# Mutating a minibinder against a ChlI/MoxR AAA lid domain-containing protein

The target, a ChlI/MoxR AAA lid domain-containing protein from Phycisphaerae, had this sequence: MQERQVTAGGESHALPNPFFVLATQNPIEQEGTYPLPEAQLDRFMFNIRVGYPSEADELAIVERTTADGASSADAVLTGEDCLRIQHLVRQVPVASHVARYALRLVRSTRVRESLEDKPEIVRDYLSWGAGPRASQFLVLAAKAKALISGSSHVTPEHIKAVALPVLRHRLITNFNAEADGITTDDVVRSLLETTPVDEADADTRATLDSVSR

The 71-residue starting binder had this sequence: GKEETEEELVEKLKKANEIVKKFLEEVRENLPGEPPELPLFKDKPPPVLVQFDPKEGVNNVFFPFFFFDSQ

Predicted starting complex, target first:
Amino acid sequence: MQERQVTAGGESHALPNPFFVLATQNPIEQEGTYPLPEAQLDRFMFNIRVGYPSEADELAIVERTTADGASSADAVLTGEDCLRIQHLVRQVPVASHVARYALRLVRSTRVRESLEDKPEIVRDYLSWGAGPRASQFLVLAAKAKALISGSSHVTPEHIKAVALPVLRHRLITNFNAEADGITTDDVVRSLLETTPVDEADADTRATLDSVSR
Amino acid sequence: GKEETEEELVEKLKKANEIVKKFLEEVRENLPGEPPELPLFKDKPPPVLVQFDPKEGVNNVFFPFFFFDSQ
């Protein structure tokens, strides 16, 4: 079932560095519930937003499609490949303070649990925040990002790099957001700018020194 | 095969990402039209949901959070 509507004029958005993170074992059960309300969309790991091409991109498309010689890619993954890749991704280490940063981002959206110390943008513009699944997927997506990038471990930058596509569909904005033109992307971007990455982590440094001996 | 190294699996993952990148460019080229097929898996493509948002003028492409179970 498709929800097609024609609307022109979306703002160009940088796509996240495209990668695909394979996680759970229950795809068939979720497939049977298409197309679904926002609560059902929480089961998808990523939402990538794709707008109209820029003029430069559109020109490149026209030049490519009016010339000879296109090649198609063959499929590259089996189900067994996916299981082994999932295992490999899960082996990427993440330090506790980085996992806590991811958790802090997600928990800061939960207006319904507690209003104490929630960022103003969340209190003003969200009616519903991201659940525990968002925390799990944020860390998994960051591990996959680290793996593809050749990093031996997850950094806060990997968390930041995947936060928008993981979180944007898990937040529900309120009437104030509609009136002020605030999107879930705006909320996530604000959280990325304002949520502290650093903790006082003398313990983390000491742990790393003891492991590296 | 079961004899693939970790480096070979990472290379497959990178290739899969390039396929997804090309798919997303094709979604952009066809906006708001029918999405193309995603030729990612040899066995069975995972369900990718493409949902046009007329308010924003974009397609939301939702990717599944699962591995195929090898039954």
């Amino acid at each position: 079932m498709q929800e097609r509507q024609v609307t022109a004029g979306g703002e160009s958005h940088a796509l996240p560095n495209p990668f695909f993170v394979l996680a759970t074992q229950n795809p068939i059960e979720q497939e049977g519930t298409y197309p679904l309300p926002e609560a059902q969309l929480d089961r998808f790991m990523f939402n990538i937003r794709v707008g109209y091409p820029s003029e430069a991109d559109e020109l490149a498309i026209v030049e490519r499609t009016t010339a000879d010689g296109a090649s198609s890619a063959d499929a590259v993954l089996t189900g067994e490949d996916c299981l082994r890749i999932q295992h490999l991704v899960r082996q990427v280490p993440v330090a506790s303070h980085v996992a806590r940063y991811a958790l802090r981002l997600v928990r800061s959206t939960r207006v319904r649990e507690s209003l104490e110390d929630k960022p103003e943008i969340v209190r003003d513009y969200l009616s519903w925040g991201a659940g525990p699944r968002a925390s799990q997927f944020l860390v998994l997506a960051a591990k996959a990002k680290a793996l593809i990038s050749g990093s031996s471990h997850v950094t806060p930058e990997h968390i930041k790099a995947v936060a928008l596509p993981v979180l944007r569909h898990r937040l529900i904005t309120n009437f104030n957001a509609e009136a002020d033109g605030i999107t879930t992307d705006d909320v996530v971007r604000s959280l990325l700018e304002t949520t502290p990455v650093d903790e006082a982590d003398a313990d983390t440094r000491a742990t790393l020194d003891s492991v590296s001996r | 095969g079961k004899e693939e190294t970790e480096e070979e699996l990472v290379e497959k993952l990178k290739k899969a990402n390039e396929i997804v990148k090309k798919f997303l460019e094709e979604v952009r080229e066809n906006l708001p039209g029918e999405p193309p097929e995603l030729p990612l898996f040899k066995d069975k493509p995972p369900p990718v949901l493409v949902q046009f948002d007329p308010k924003e003028g974009v397609n939301n492409v939702f990717f599944p959070f699962f591995f195929f179970d090898s039954q």

The site combined helices, loops and an exposed strand. The binder's first helix lay against target I85, L88, L147 and I148, and its loop at positions 40–42 ran alongside target V76 and L77. Its second strand paired with the backbone of target residues 45–50.

All structures and outcomes here were computed, and none was measured in an assay. Each mutant was compared with its parent, the best design up to that point. Mutations always refer to the binder.

## L13F

With L13F in the first helix, predicted binding was stronger. Leucine had touched target I85 and I148. Phenylalanine kept both and also reached target A144 and L147, with a shift in pose. The larger ring probably filled this nonpolar patch more completely. The mutant became the parent.

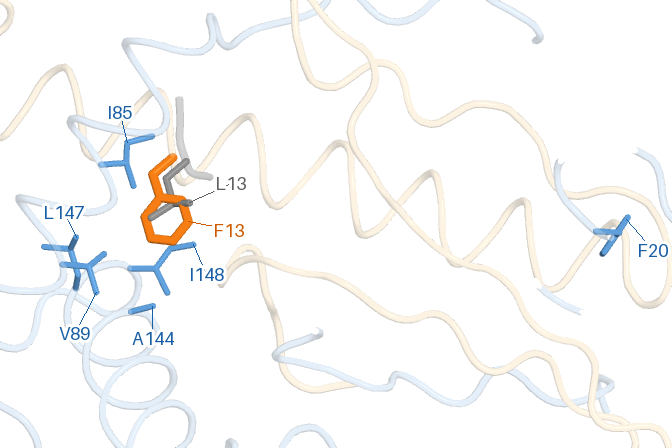
L13F near target I85, A144, L147 and I148, with the old side chain gray, the new one orange and target residues blue. Only one of the repeated predictions is pictured each time, with dashes for its possible hydrogen bonds; the text follows the consensus of the predictions, so the two can differ.

## F66L and S70F

Together, F66L and S70F in the C-terminal loop left predicted binding about the same. At position 66, leucine kept target M45 and met L140, but gave up Q86, V89 and A144. At position 70, serine had grazed target K145, whereas phenylalanine rested on target I48. Gains and losses may have offset each other. Neither mutation was kept.

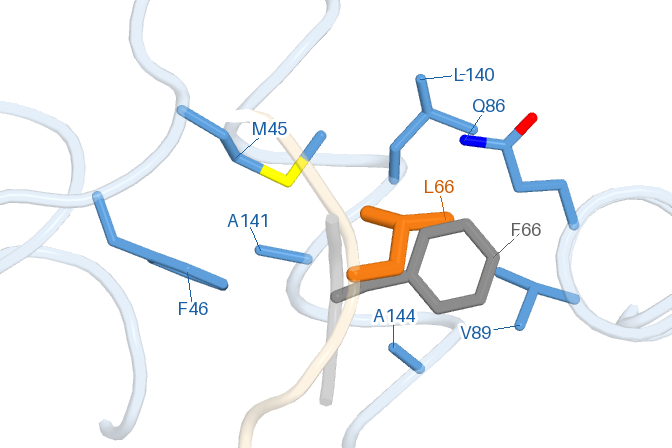
F66L near target M45, Q86, V89, L140 and A144.

## K42S and L49F

The K42S and L49F mutant came out level with the parent in the prediction. Loop residue 42 lost its packing on target A75 and V76 but kept its backbone hydrogen bond to target L77, and serine added another. In the first strand, F49 exchanged target A23 for F19, V21, L36 and L41 while retaining F44. The pose shifted, and binder F66 and F67 lost contacts, so the wider reach may have had a cost. The parent was retained.

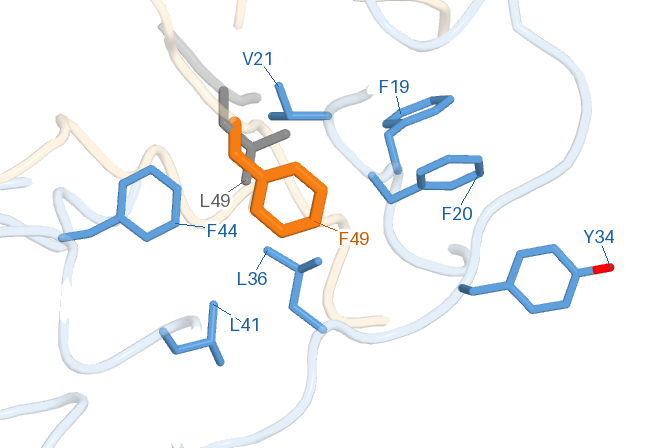
L49F near target F19, V21, L36, L41 and F44.

## N59A and F66L

The pair N59A and F66L was computed to be favorable. In the second strand, alanine preserved the hydrogen bond to target V50, which needed only backbone atoms. L66 touched target M45 and V89 but lacked the ring's contacts with Q86 and A144, and binder F67 left target L77. These contacts did not explain the gain. F66L had been neutral alongside S70F, but neither mutation was tested alone. Both passed into the new parent.

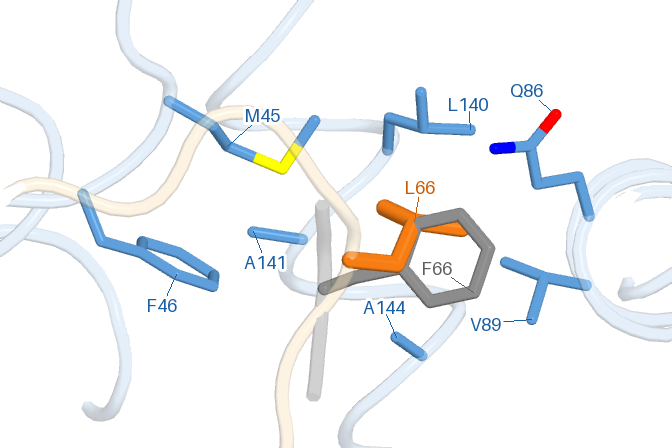
F66L near target M45, Q86, V89 and A144.

## V61F and F62L

Combining V61F and F62L in the second strand was expected to hurt. F61 kept the backbone bond to target I48 and added packing on target V50. L62 still touched target L41, F44 and N47 but no longer reached H169. The pose moved, and binder N60 stopped packing on target N47. Either a shorter side chain at 62 or extra bulk at 61 could have disturbed the paired strands. The mutant was discarded.

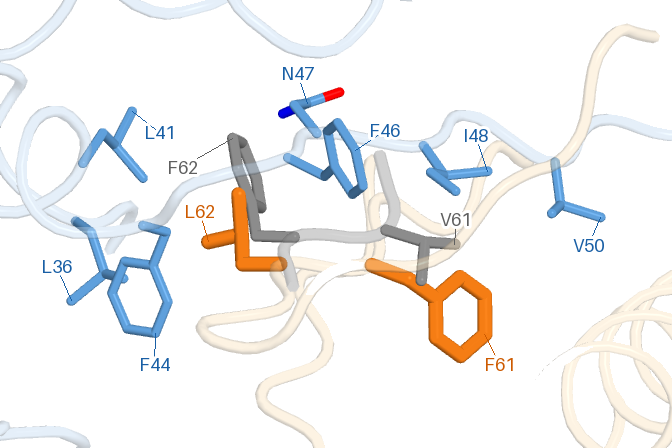
V61F and F62L near target L41, F44, N47, I48 and V50.

## R28H, V61F and F63L

The mutant carrying R28H, V61F and F63L was predicted to bind more weakly. In the first helix, H28 kept target V50 and P53, added G51 and Y52, and hydrogen-bonded to the G51 backbone. F61 again touched target V50, while L63 kept its backbone bonds but lost the ring's packing on target F46. Binder N17, L31 and V58 also lost contacts. V61F had now appeared in two unfavorable combinations, which suggested a cost without isolating it. The parent stayed unchanged.

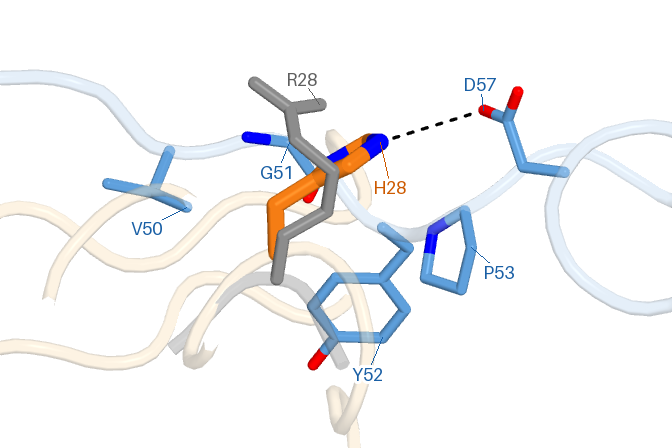
R28H near target V50, G51, Y52 and P53.

## F68I

F68I in the C-terminal loop made little difference to predicted binding. Phenylalanine had made no lasting contact, whereas isoleucine settled against target A144, K145 and I148. As the pose adjusted, binder I19 gained target A73, but binder F13 lost target L147 and binder N17 lost target I148. The loop seemed to gain at the helix's expense, and the mutation was not kept.

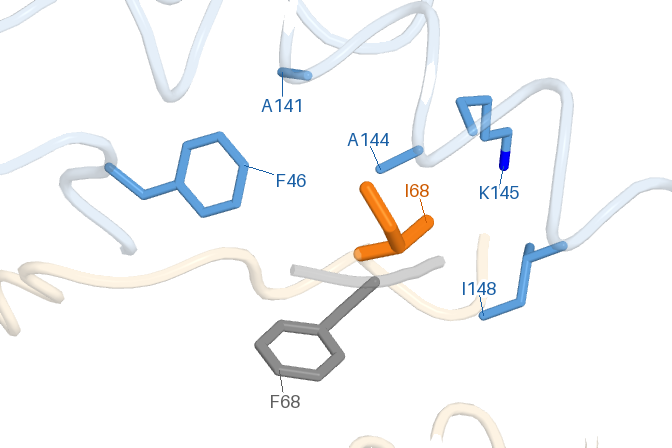
F68I near target A144, K145 and I148.

## L9F, L31F and F52Q

With L9F, L31F and F52Q, the design came out far behind in the prediction. In the helix, F9 touched target R84, I85 and L88, just as leucine had. Loop residue 31 kept target Y52 but lost G51, and strand residue 52 gave up its faint contacts with target I28 and Y52. In the altered pose, binder L66 and F68 gained contacts, while E6, V10 and F13 each lost packing. A bulkier residue 9 may have displaced the helix, though the three effects could not be separated. None was carried forward.

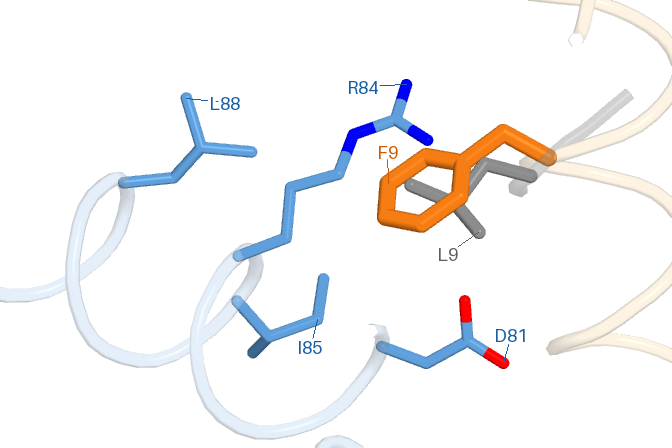
L9F near target R84, I85 and L88, with the old binder laid onto the new pose.

## V27F, F52D and N60I

The set V27F, F52D and N60I was computed to be unfavorable. At the end of the helix, F27 only brushed target V50, on which valine had packed. D52 formed a hydrogen bond to target Y52. In the second strand, however, isoleucine could not reproduce the hydrogen bonds from binder N60 to target N47 and R49, and the pose changed. Losing that polar side chain was one plausible cause. The parent was retained.

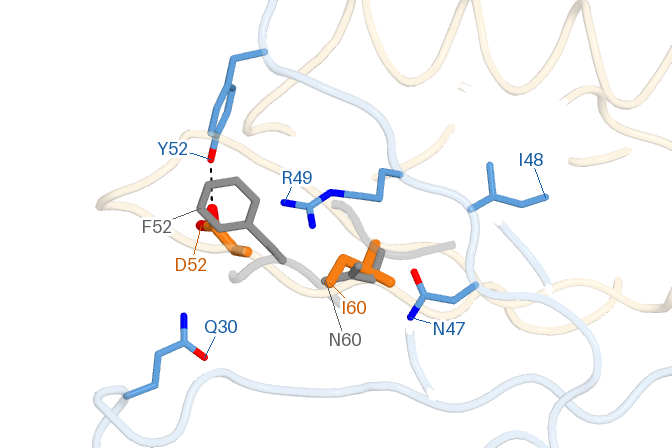
N60I and F52D near target N47, I48, R49 and Y52.

## V50L

Predicted binding was weaker with V50L in the first strand. Valine had scarcely touched target I28, and leucine made no stable contact. The pose shifted and binder I19, P32 and P39 gained contacts, so the interface offered no clear explanation. Valine, branched close to the backbone, suits strands well and may have supported the binder's own fold. It was kept.

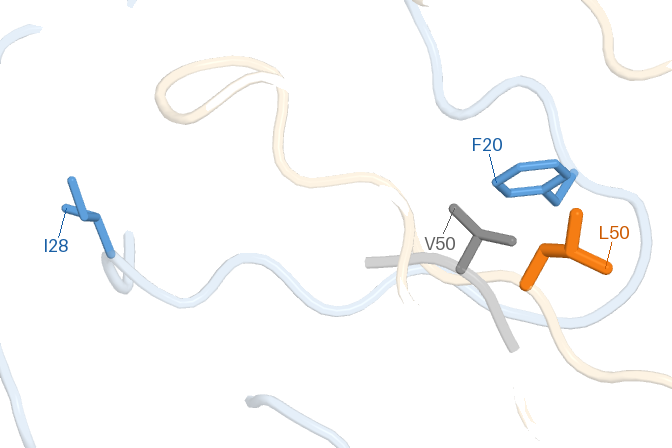
V50L near target F20 and I28.

## F41L

Predicted binding was essentially unchanged by F41L. This binder loop residue continued to pack on target L77 but no longer reached C82, and the pose moved. The C82 contact therefore appeared dispensable. The parent kept phenylalanine.

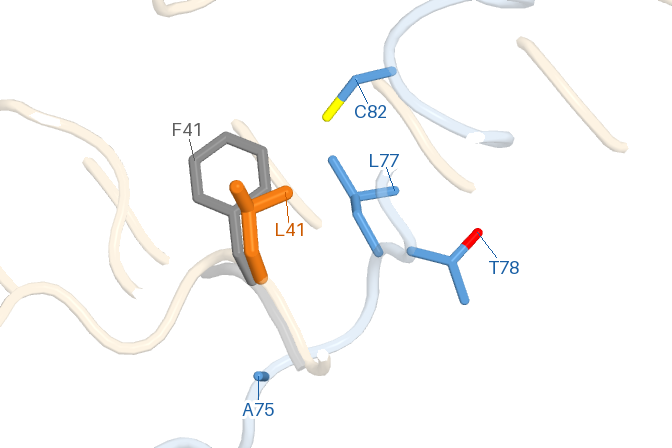
F41L near target L77 and C82.

## L40K

The L40K mutant was predicted to bind much more weakly. Leucine had packed on target L77 while its backbone hydrogen-bonded to target V76 and L77. Lysine held none of these contacts. In the new pose, binder F41 also lost target L77 and C82, and binder K42 lost target A75, despite gains elsewhere. Leucine probably seated the whole loop in a way that a flexible, charged side chain could not. The mutation was dropped.

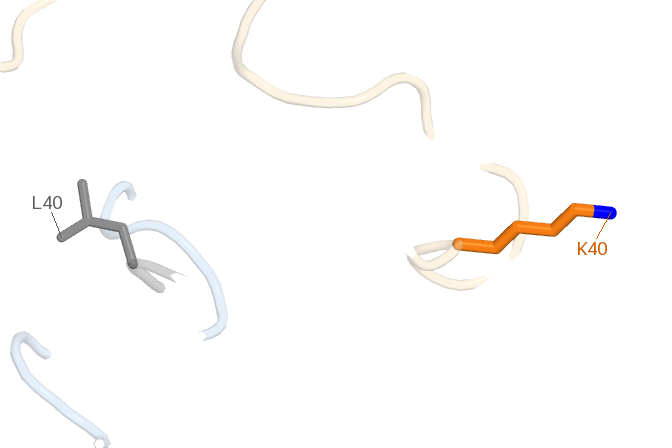
L40K with the old binder laid onto the new pose and no target residue close enough to be drawn.

## L31R

L31R, in the loop after the helix, came out behind in the prediction. Leucine had packed on target G51 and Y52. Arginine kept Y52 and hydrogen-bonded to the backbone of target V50, but lost G51. With the shift in pose, binder V27 left target V50 and binder V58 left target G51. Phenylalanine at 31 had also lost G51, suggesting that leucine fitted this corner better than either larger residue. The parent was unchanged.

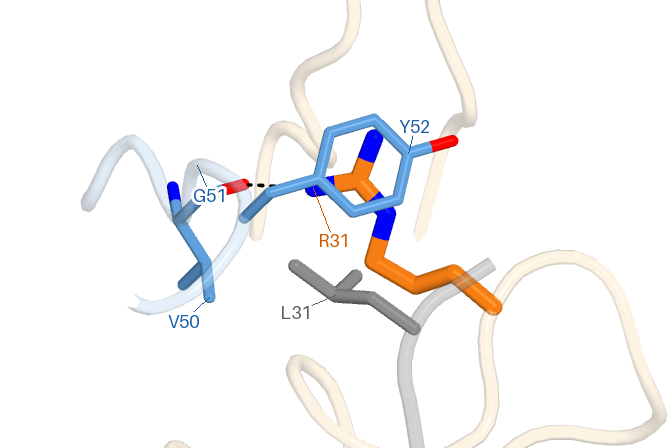
L31R near target V50, G51 and Y52.

## P45W, V50S and F52L

Introducing P45W, V50S and F52L together was expected to hurt. Loop residue 45 gained packing on target G79. In the first strand, S50 made no persistent contact, and L52 grazed target N26 instead of I28 and Y52. The pose shifted, and binder N60 lost its hydrogen bond to target N47. Changes to the first strand may thus have unsettled the second. All three were discarded.

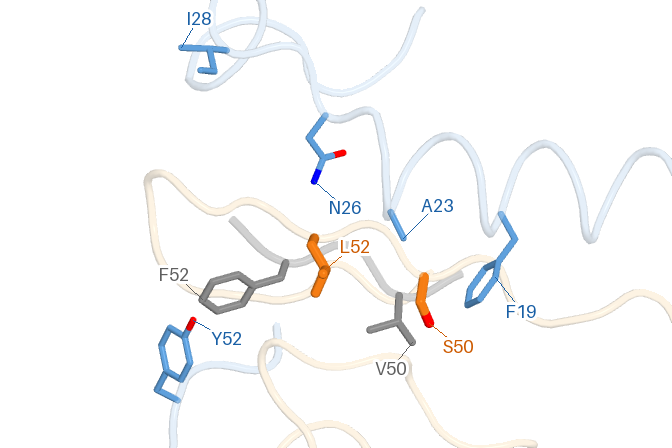
F52L and V50S near target N26, I28 and Y52.

## F13R and L40F

F13R with L40F was computed to be strongly unfavorable. No reliable pose emerged, so new contacts could not be assigned. In the parent, F13 sat among target I85, V89, A144, L147 and I148, a nonpolar setting poorly suited to a charge. L40 had held the loop against target V76 and L77. Either replacement could have been responsible, and neither was kept.

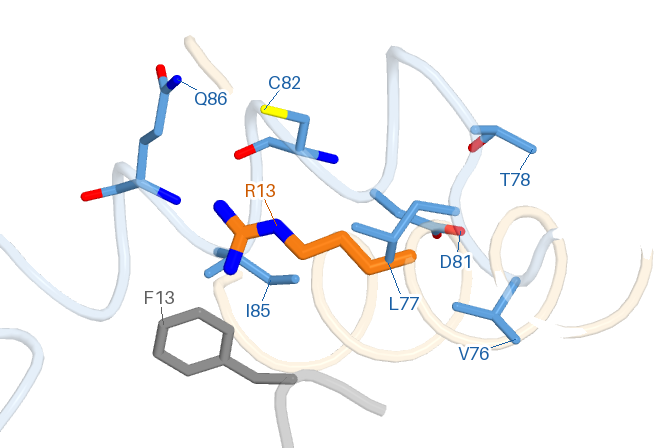
F13R near target L77, D81, C82 and I85, with the mutant laid onto the earlier design's pose.

## P39S, V50A and F62I

Predicted binding was much weaker for P39S, V50A and F62I combined. Loop residue 39 still skimmed target A73, D74 and A75, while A50 brushed target V21 and L22 rather than I28. I62 kept only target F44, losing L41, N47 and H169. The pose moved, separating binder N60 from target N47 and binder L49 from target F44. Like F62L, this suggested a role for the ring's reach, although V50A may also have contributed. The parent was retained.

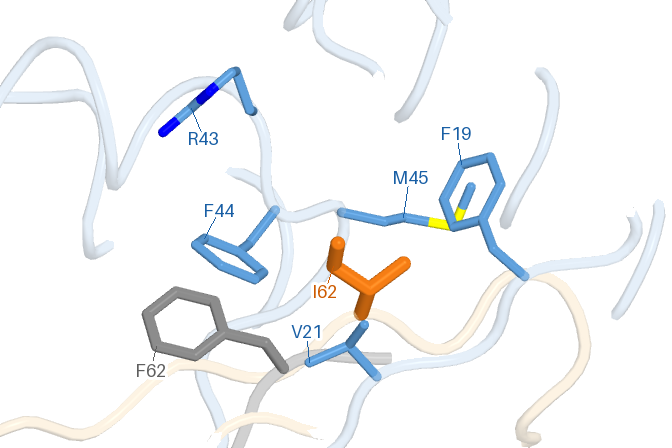
F62I near target R43, F44 and M45.

## F41Y

F41Y was computed to be about neutral. Tyrosine packed on target L77 and C82 as phenylalanine had, and its hydroxyl found no hydrogen bond to the target. Binder R28 and F68 picked up contacts without a clear predicted benefit. Position 41 again appeared tolerant, and phenylalanine stayed.

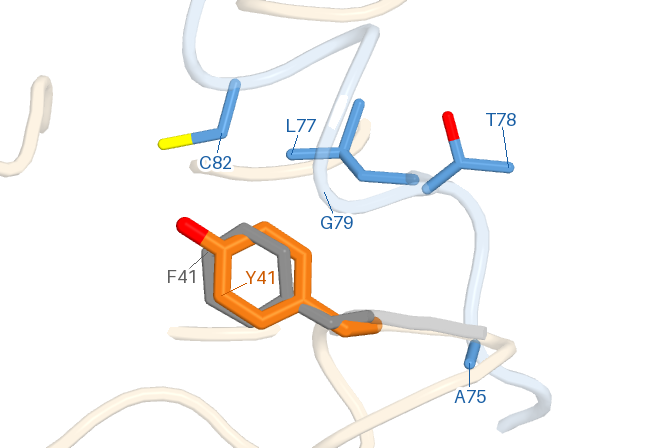
F41Y near target L77 and C82.

## P45G, F68V and S70F

The P45G, F68V and S70F mutant was predicted to bind more tightly. None of the old loop residues had touched the target consistently. G45 only grazed target N26, but V68 packed on target A144, K145 and I148 and hydrogen-bonded to K145 through its backbone. F70 lay against target F46, I48, V162 and P165. Binder R28 gained target Y52, while binder F13 lost target L147.

The new nonpolar packing probably anchored the tail. However, F68I alone and S70F with F66L had been neutral, so no single mutation could be credited. All three were carried forward.

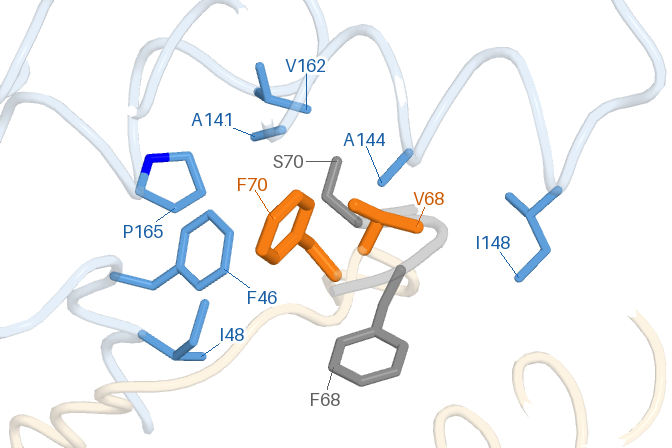
F68V and S70F near target F46, I48, A144, I148, V162 and P165.

## The resulting design and the target's preferences

That mutant was the best overall, combining L13F, P45G, N59A, F66L, F68V and S70F. It came out far ahead of the starting binder in the prediction, with a confidently modelled interface.

Its sequence was: GKEETEEELVEKFKKANEIVKKFLEEVRENLPGEPPELPLFKDKGPPVLVQFDPKEGVANVFFPFLFVDFQ

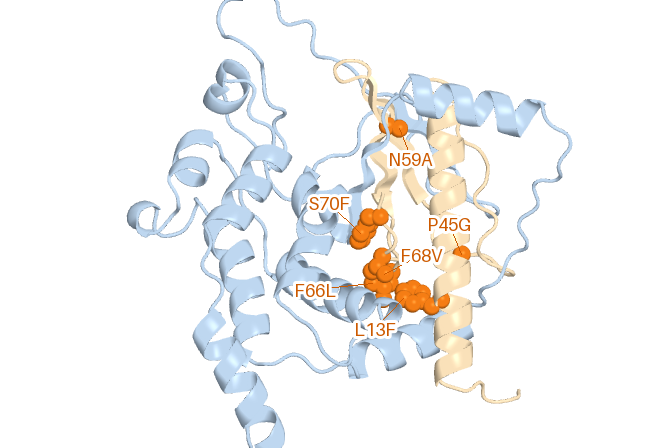
The whole final complex, with the target pale blue, the binder pale orange and side chains that differ from the start as orange spheres.

The predictions favored a binder that paired its backbone with target residues 45–50 and V76–L77 and surrounded those hydrogen bonds with well-fitted nonpolar side chains. The clearest preferences came from single mutations: phenylalanine at binder position 13 against target I85 and A144, leucine at 40 on target L77, leucine at 31 against target G51 and Y52, and valine at 50. Binder position 41 accepted leucine, phenylalanine or tyrosine.

Combined mutations gave less certain support for asparagine at binder position 60, bonding to target N47 and R49, and for valine at 61 followed by aromatic rings at 62 and 63. In the tail, the predictions favored a small branched residue at 68 beside target A144 and I148, together with a ring at 70 against target F46, I48, V162 and P165.

The predictions argued against charged residues at binder positions 31 and 40, and probably 13. They also disfavored every mutant that replaced binder V50 or F52, although both scarcely touched the target. Extra bulk or a new hydrogen bond was generally not expected to help when it came at the cost of neighboring contacts.